Biochemist: The target is an ATP-cone domain-containing protein from the Microgenomates group: MVKDPPSRKATEGKEGGEKMADLQVQKKDGRLEAFDRSKILNGLIKSGASATEAESVTSQVENWASTAAVNNVIKTADIRTKVLELLRSVNPTVTASFEAYRKPV

The starting antibody Fv, numbered sequentially along each chain, is: VH: QVQLVQSGAEVKKPGASVKVSCKASGYTFTDYAISWVRQAPGQGIEWMGWIIAKFDVTNYAQKVQGRVTMTTDRSTSTAYMDLRSLRSDDTAVYYCAREEWDRDDGFFSGFDPDVWGQGTTVTVSS VL: DVVMTQSPLSLPVTLGQPASISCRSSQSLVDGNNNNYLNWFQQRPGQSPRRLIYKASNRDSGVPDRFSGSGSGTDFTLKISRVEAEDVGFYYCMQYSQFPYTFGGGTKVEIK

A model of the two together, with the target as the first chain:
Amino acid sequence: MVKDPPSRKATEGKEGGEKMADLQVQKKDGRLEAFDRSKILNGLIKSGASATEAESVTSQVENWASTAAVNNVIKTADIRTKVLELLRSVNPTVTASFEAYRKPV
Amino acid sequence: QVQLVQSGAEVKKPGASVKVSCKASGYTFTDYAISWVRQAPGQGIEWMGWIIAKFDVTNYAQKVQGRVTMTTDRSTSTAYMDLRSLRSDDTAVYYCAREEWDRDDGFFSGFDPDVWGQGTTVTVSS
Amino acid sequence: DVVMTQSPLSLPVTLGQPASISCRSSQSLVDGNNNNYLNWFQQRPGQSPRRLIYKASNRDSGVPDRFSGSGSGTDFTLKISRVEAEDVGFYYCMQYSQFPYTFGGGTKVEIK
């Protein structure tokens, strides 16, 4: 059974359902959280993508992630790699902006 | 201590422009995005766009695309929203708001500003 | 753009009584993971908005348990089980399923 997505303390609370679509993302620190397409969409928009570009890339990543996950878990680094792969064929300027967003050490 | 302080109220005629300022203090300005929203009298909140202060990357709502420019001045930690070719339906209270980043992956959360400016009333009338 | 419709526009309530606010979206806000991309915001008089509920039903930290959100897809509800004086103000739903993010027209809660 896929468990509730991890929350950042109490902020996000629990996610519903036991559906096989309860995809989890493993963050760099090992923590798990539920796959949240809005984070990808928001990041692309803030990197300068059009609404159409951002939605298209987000949907493709979402579909890919559901098949690429191992035991319903996918690594955040793999999501980032897939986003960059899709963006390079769509908008090089947005790709450069997106690549510039990195977690500080 | 974190604050966003906006410029004062404006009264404009149709066809004019308005530039609203949003001065940030109490945090590292370039680490956050600034969103701009507006609230017309008796209406809900409408998102207008945002700017990533570190990169000056912007994205605007389609409804105002071509009429709005969002900029920052990093030396004064100030964001600006310039709306041109004003129409009567641009009458609203304009807010700037700071958005936290989910910096783990370079992604952001959804729209969840943590600090808001006090609002700037812009009235467009003939 | 996704149109968000709230009702009622004005909601006078008696202290200690329940209040219920409806929000309907023109498109489904639920994804394949059963996430409903719908937030509720409170704007008290003279204050900036604050988030109360995220993903339709999850209370934010520090939000009293008298606030609850429910619904899925296109129909959502915010309930206040016992209205207190501090609950006066405007309440907005917002969708973030697709860009641009859009808000409902708001519901004014006031004590009668």
């Amino acid at each position: 059974m896929v468990k509730d997505p991890p929350s950042r303390k109490a902020t996000e609370g629990k996610e519903g359902g036991e559906k096989m679509a309860d995809l989890q993302v493993q963050k760099k620190d090992g923590r798990l959280e539920a796959f949240d397409r809005s984070k990808i969409l928001n990041g692309l928009i803030k990197s300068g993508a059009s609404a159409t570009e951002a939605e298209s890339v987000t949907s493709q990543v979402e579909n890919w992630a559901s098949t690429a996950a191992v035991n319903n878990v996918i690594k955040t680094a793999d999501i980032r790699t897939k986003v960059l792969e899709l963006l390079r064929s769509v908008n090089p300027t947005v790709t450069a902006s997106f690549e510039a967003y990195r977690k500080p050490v | 201590q974190v604050q966003l302080v906006q410029s004062g109220a404006e009264v404009k005629k149709p066809g004019a422009s308005v530039k609203v300022s949003c001065k940030a203090s109490g945090y590292t300005f370039t680490d956050y995005a600034i969103s701009w929203v507006r609230q017309a009298p008796g209406q809900g909140i409408e998102w207008m766009g945002w700017i990533i202060a570190k990169f000056d990357v912007t994205n605007y709502a389609q409804k105002v695309q071509g009429r709005v420019t969002m900029t920052t001045d990093r030396s004064t930690s100030t964001a600006y929203m310039d709306l041109r070719s004003l129409r009567s339906d641009d009458t609203a209270v304009y807010y700037c708001a700071r958005e936290e980043w989910d910096r783990d992956d370079g992604f952001f959360s959804g729209f969840d500003p943590d600090v808001w400016g006090q609002g700037t009333t812009v009235t467009v009338s003939s | 753009d996704v149109v968000m419709t709230q009702s009622p526009l004005s909601l006078p309530v008696t202290l200690g009584q329940p209040a219920s606010i409806s929000c309907r979206s023109s498109q489904s806000l639920v994804d394949g993971n059963n996430n409903n991309y719908l937030n509720w915001f409170q704007q008290r008089p003279g204050q900036s908005p604050r988030r109360l509920i995220y993903k339709a039903s999850n209370r934010d930290s520090g939000v009293p348990d008298r606030f609850s959100g429910s619904g899925s897809g296109t129909d959502f509800t915010l309930k206040i089980s016992r209205v207190e004086a501090e609950d006066v103000g405007f309440y907005y739903c917002m969708q973030y399923s697709q860009f641009p993010y859009t808000f409902g027209g708001g519901t004014k809660v006031e004590i009668k």

How does it sit?

Structural biologist: Heavy-chain CDR-H3 lies against the target helix spanning R37 to S47, with its acidic residues meeting target lysines. CDR-H2 covers target I45, K46 and Y101, while the light chain lies around target D36 and S38. All structures and outcomes here are computed, not measured.

Biochemist: What about heavy-chain I52F with light-chain G32S and Y37H? I52 packs on target K46 and Y101, G32 grazes A21, and Y37 rests on R37 and S38, hydrogen-bonding to R37's backbone.

Structural biologist: Predicted affinity rises, and this design becomes the template. F52 packs on target Y101, S32 grazes E62, and H37 hydrogen-bonds to D36 while staying against S38. Aromatic packing and the new polar partner may both help.

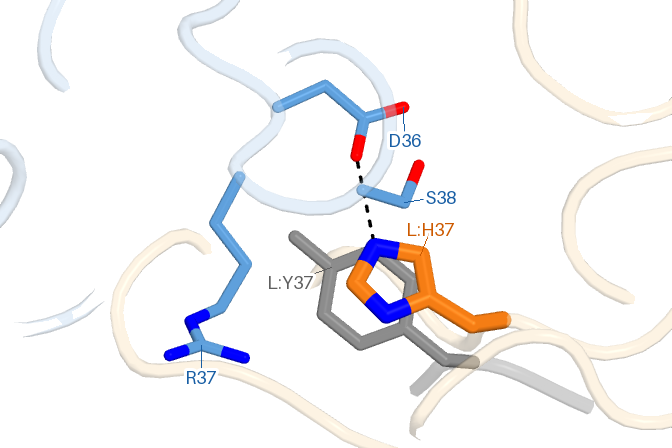
Light-chain Y37H beside target D36, R37 and S38, with the old side chain gray, the new one orange and target residues blue. Dashes in these pictures mark polar contacts in a single prediction; a bond that most other predictions lack is treated as absent in the text.

Biochemist: And heavy-chain F111H with light-chain Y96F? F111 brushes target N42, and Y96 packs on S38.

Structural biologist: Predicted affinity falls sharply, with no reliable pose. Such modest contacts don't explain that, though either ring might support the loops.

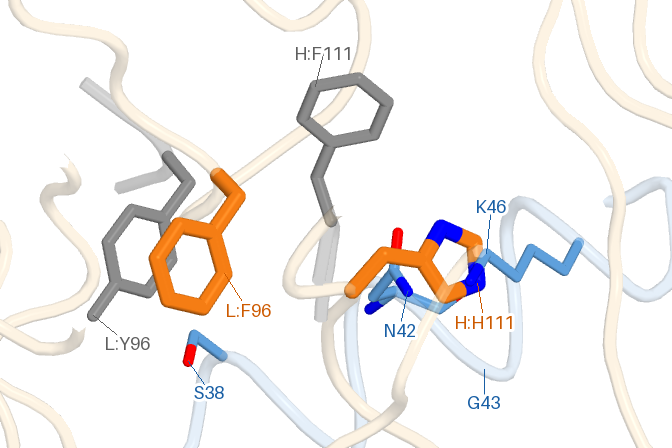
Heavy-chain F111H and light-chain Y96F, overlaid on the earlier pose, near target S38 and N42.

Biochemist: Take heavy-chain F107N and G110A with light-chain S97R. F107 packs on target R80 and F98, G110's backbone hydrogen-bonds to N42 and K46, and S97 skims R37 and L41.

Structural biologist: There is a steep fall in predicted affinity, and placement becomes uncertain. Losing F107's nonpolar packing is a plausible cause, but so is crowding from the other changes.

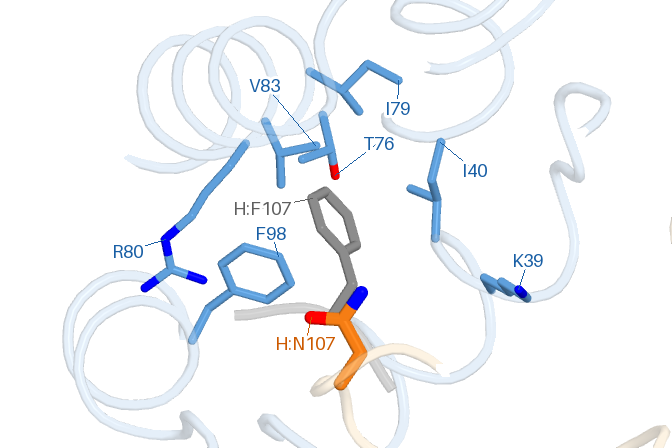
Heavy-chain F107N with target I40, I79, R80 and F98.

Biochemist: What does heavy-chain E99S do alone? E99 packs against target K46 and forms a salt bridge with it.

Structural biologist: Predicted affinity plunges, leaving no dependable pose. Serine is short and uncharged, so the lysine presumably loses an important partner.

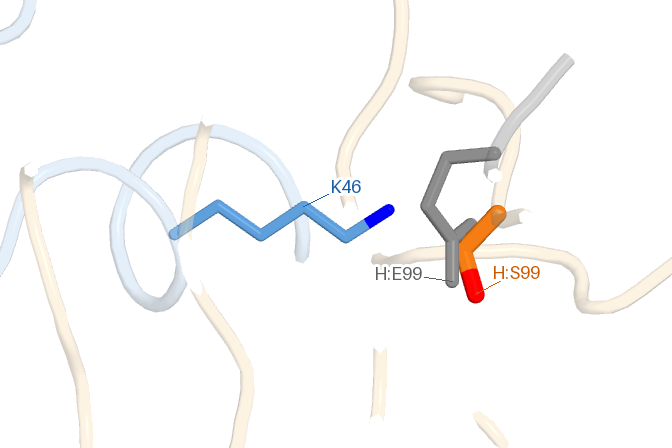
Heavy-chain E99S, overlaid on the earlier pose, beside target K46.

Biochemist: How about heavy-chain W101F and R103Y? W101 lies along target Y101 through P104, and R103 just reaches K103.

Structural biologist: Predicted affinity rises, making this the template. The pose shifts: F101 has no consistent contact, Y103 packs on target K103, and heavy-chain F107 and F108 pick up contacts with K39. Removing a positive charge near a lysine may help, though the changes aren't separated.

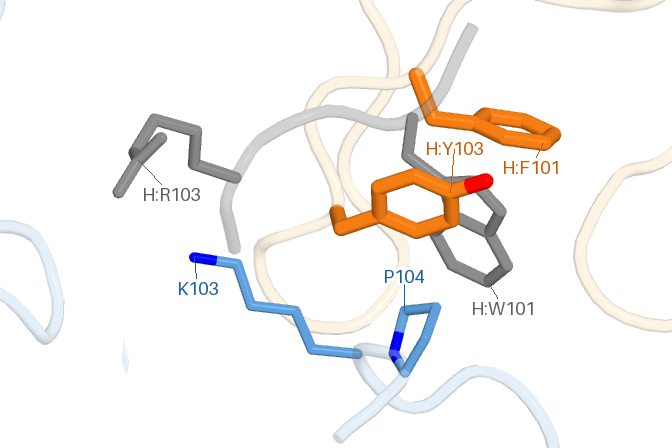
Heavy-chain R103Y and W101F near target K103 and P104, with the old binder overlaid on the new pose.

Biochemist: Consider heavy-chain D102S and D105S. D102 forms a salt bridge with target K39, and D105 with K28 while also touching R80.

Structural biologist: The design loses much of its predicted affinity and has no clear pose. This basic surface probably needs at least one of those carboxylates.

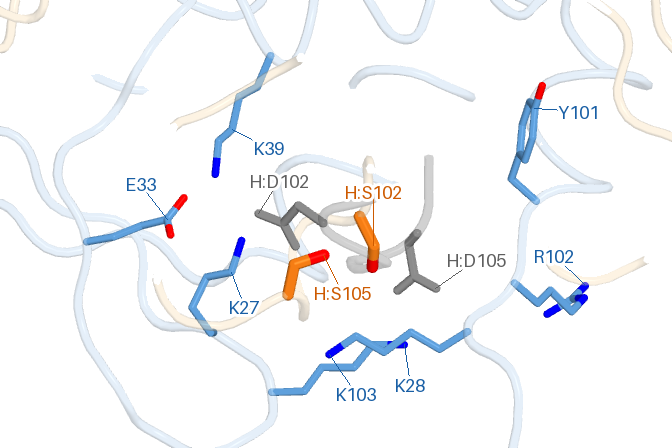
Heavy-chain D105S and D102S, overlaid on the earlier pose, near target K27, K28 and K39.

Biochemist: And heavy-chain G110S? The glycine's backbone hydrogen-bonds to target K46.

Structural biologist: Predicted affinity falls a long way, and the pose is unresolved. Glycine may allow a backbone turn or close approach that a side chain disrupts.

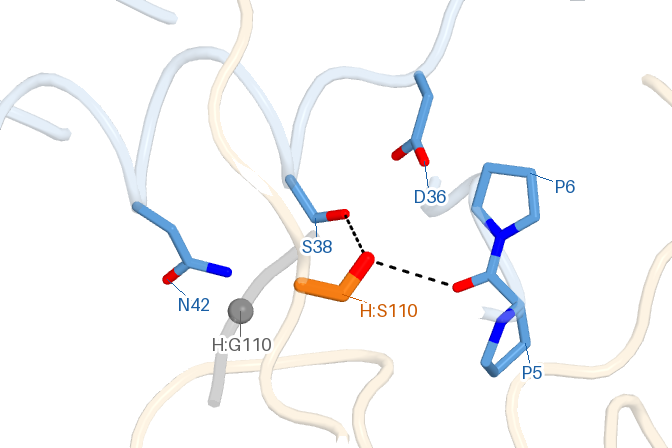
Heavy-chain G110S with target D36, S38 and N42.

Biochemist: What of heavy-chain N59D with light-chain F99L? N59 hydrogen-bonds to the backbone of target K46 and G48, and F99 packs on I45 and A51.

Structural biologist: The fall in predicted affinity is large. In a shifted pose, D59 has no lasting contact and L99 keeps only target I45. Aspartate cannot donate hydrogen bonds to backbone carbonyls, and leucine covers less surface, so either could be responsible.

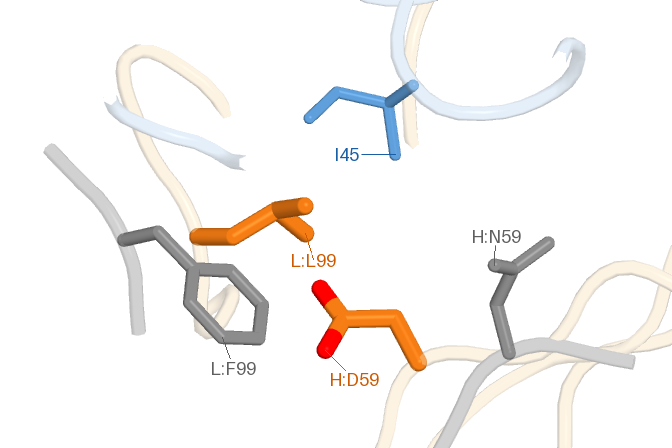
Heavy-chain N59D and light-chain F99L near target I45, with the old binder overlaid on the new pose.

Biochemist: Suppose we have heavy-chain D105N with light-chain N33V. D105 contacts target K28 and R80, and N33 hydrogen-bonds to the backbone of D22, L23 and F35.

Structural biologist: Predicted affinity falls heavily, with no trustworthy pose. One change removes a charge and the other a hydrogen-bonding amide, and both losses could matter.

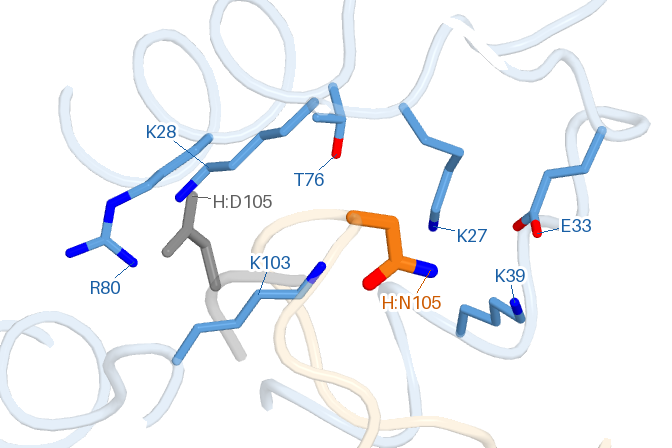
Heavy-chain D105N, overlaid on the earlier pose, near target K27, K28 and R80.

Biochemist: And heavy-chain F108Y and G110M with light-chain Y101W? F108 touches target K39, G43, K46 and Y101, G110 bonds to K46, and light-chain Y101 hydrogen-bonds to N42.

Structural biologist: Predicted affinity falls. The pose moves, putting Y108 on target V25, K39 and I40, and M110 on K39. W101 packs on N42 without the hydrogen bond. The extra bulk may force this less favorable arrangement.

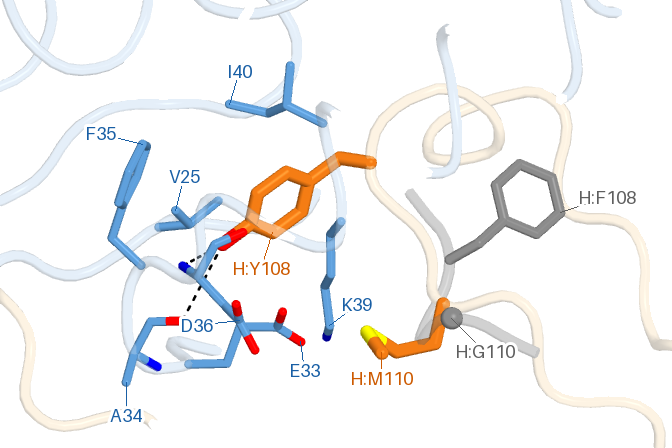
Heavy-chain F108Y and G110M near target V25, K39 and I40, with the old binder overlaid on the new pose.

Biochemist: What about light-chain S32I? The serine only grazes target M20 and E62.

Structural biologist: That brings a fall in predicted affinity. I32 packs on target E62, but a nonpolar group is probably a poor neighbor for a carboxylate.

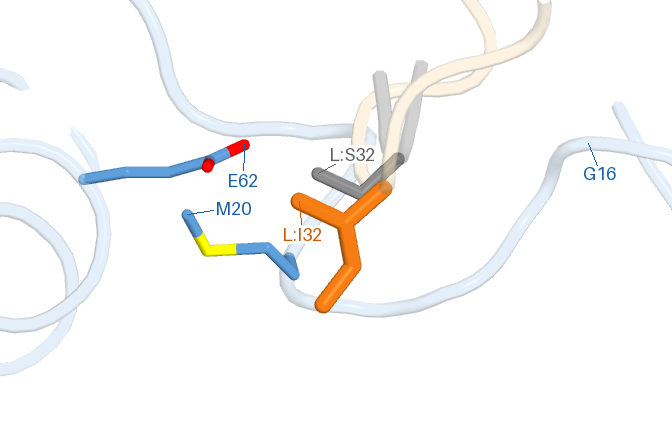
Light-chain S32I beside target M20 and E62.

Biochemist: Take heavy-chain D102T and D105E with light-chain F99L. The aspartates pair with target K39 and K28, and F99 covers I45 and A51.

Structural biologist: Predicted affinity falls drastically, and no pose stands out. Keeping the charge at heavy-chain 105 is not enough here, though the other changes prevent a verdict on glutamate.

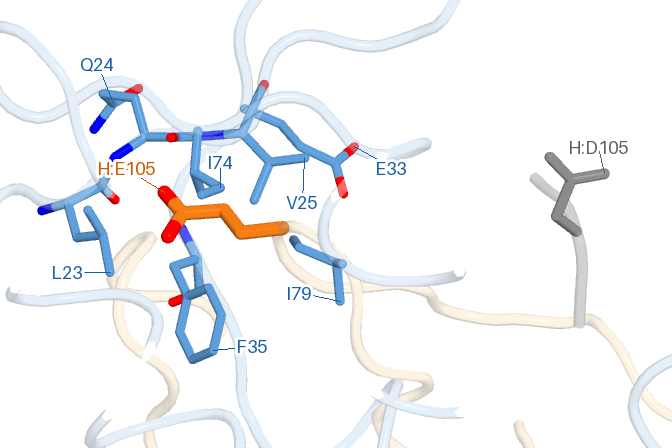
Heavy-chain D105E, overlaid on the earlier pose, with target V25, E33 and I79.

Biochemist: And light-chain Y96H alone, where tyrosine packs on target S38?

Structural biologist: Down goes predicted affinity, by a wide margin, and the pose is doubtful. Both replacements at this position lack tyrosine's hydroxyl and reach, which may matter, although the contacts don't show why.

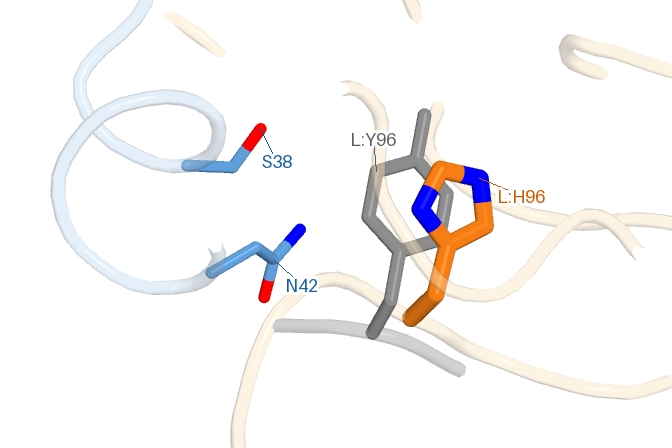
Light-chain Y96H beside target S38 and N42.

Biochemist: How does heavy-chain F108Q fare? F108 packs on target G43, K46 and Y101, with a backbone hydrogen bond to K39.

Structural biologist: Predicted affinity rises, and it becomes the template. Q108 keeps the backbone bond and packs on target N42, G43 and K46, while heavy-chain F101 now reaches K46 and Y101. A slender polar side chain may suit this helix face and leave room for that ring.

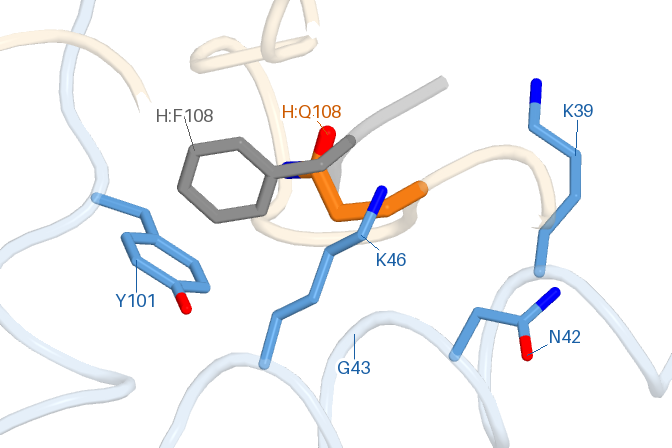
Heavy-chain F108Q with target K39, N42, G43, K46 and Y101.

Biochemist: What about heavy-chain F107D and Q108H? F107 nestles among target K39, I40, I79, R80, V83 and F98, and Q108 lies along the helix.

Structural biologist: Predicted affinity falls steeply. The pose shifts, leaving D107 near the like-charged target E33 and H108 just brushing K39. Aspartate probably cannot occupy that largely nonpolar pocket, although histidine may contribute too.

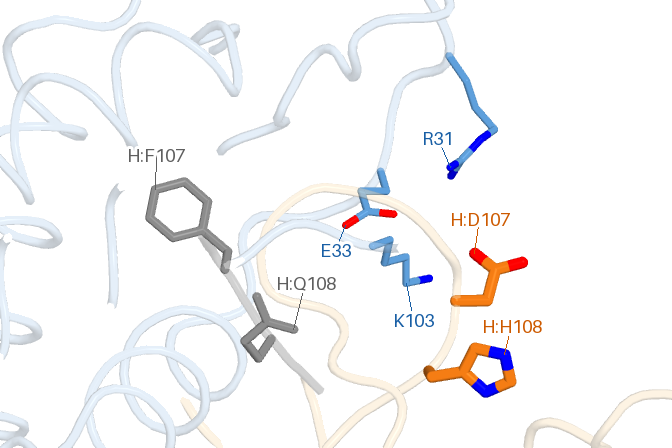
Heavy-chain F107D and Q108H near target R31, E33 and K103, with the old binder overlaid on the new pose.

Biochemist: And heavy-chain Q108F with light-chain N33D and F99L? Q108 touches target K39, N42, G43 and K46, N33 bonds to the backbone of D22, L23 and F35, and F99 packs on I45 and A51.

Structural biologist: A large fall in predicted affinity follows, without a credible pose. Earlier templates accommodate F108, so suspicion rests mainly on the light-chain changes.

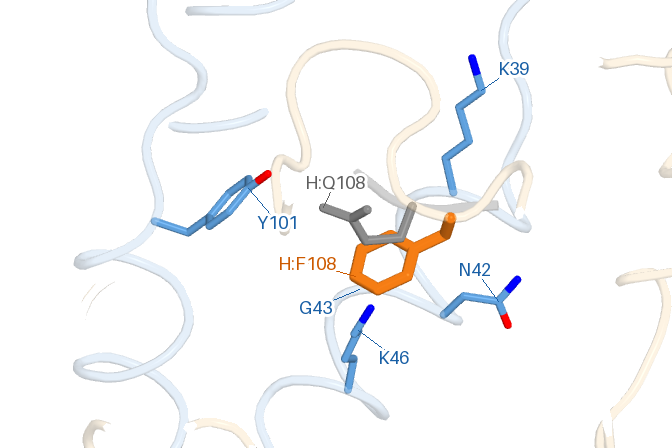
Heavy-chain Q108F with target K39, N42, G43, K46 and Y101.

Biochemist: What of heavy-chain D114S with light-chain N35S? D114 has no regular target contact, while N35 hydrogen-bonds to target F35's backbone and packs on D36.

Structural biologist: Predicted affinity falls markedly, and the binder has no settled position. Serine may be too short to reach target F35, or D114 may help shape CDR-H3.

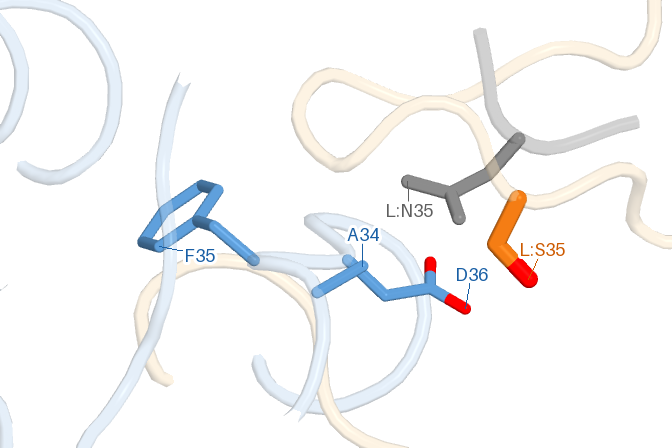
Light-chain N35S, overlaid on the earlier pose, near target A34, F35 and D36.

Biochemist: Which design is best overall?

Structural biologist: The one carrying heavy-chain I52F, W101F, R103Y and F108Q with light-chain G32S and Y37H. Its predicted affinity is far above the start's, though the modelled interface is only moderately confident. Its sequence is: VH: QVQLVQSGAEVKKPGASVKVSCKASGYTFTDYAISWVRQAPGQGIEWMGWIFAKFDVTNYAQKVQGRVTMTTDRSTSTAYMDLRSLRSDDTAVYYCAREEFDYDDGFQSGFDPDVWGQGTTVTVSS VL: DVVMTQSPLSLPVTLGQPASISCRSSQSLVDSNNNNHLNWFQQRPGQSPRRLIYKASNRDSGVPDRFSGSGSGTDFTLKISRVEAEDVGFYYCMQYSQFPYTFGGGTKVEIK

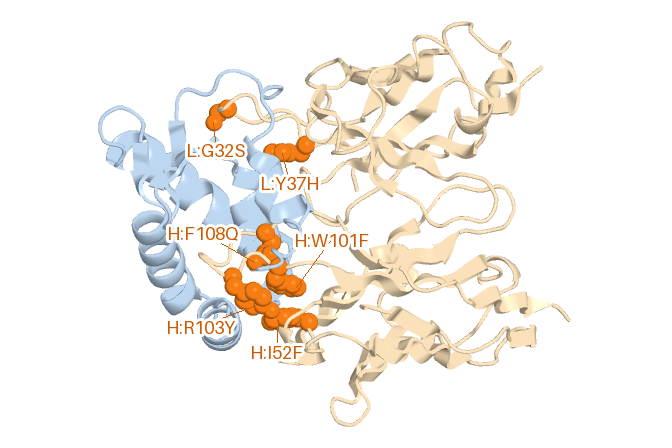
The final complex, with the target pale blue, the binder pale orange and side chains differing from the start as orange spheres.

Biochemist: So what does this target want?

Structural biologist: The predictions favor acids facing its lysines: heavy-chain E99 at target K46, and D104 and D105 at K28 and K27. They favor aromatics at heavy-chain F107 in the target I40, I79 and F98 pocket, heavy-chain F52, F101 and Y103 around target Y101, and light-chain F99 on I45. Polar groups suit the rest: heavy-chain Q108 along the helix, light-chain S32 at target E62 and H37 at D36, and heavy-chain N59 and light-chain N33 and N35 against target backbone.

The clearest changes to avoid, each seen alone, are heavy-chain E99S and G110S and light-chain Y96H and S32I. Polar replacements for heavy-chain F107, and removal of the other acids or the backbone-binding amides, also look unfavorable, but that evidence comes only from combined changes.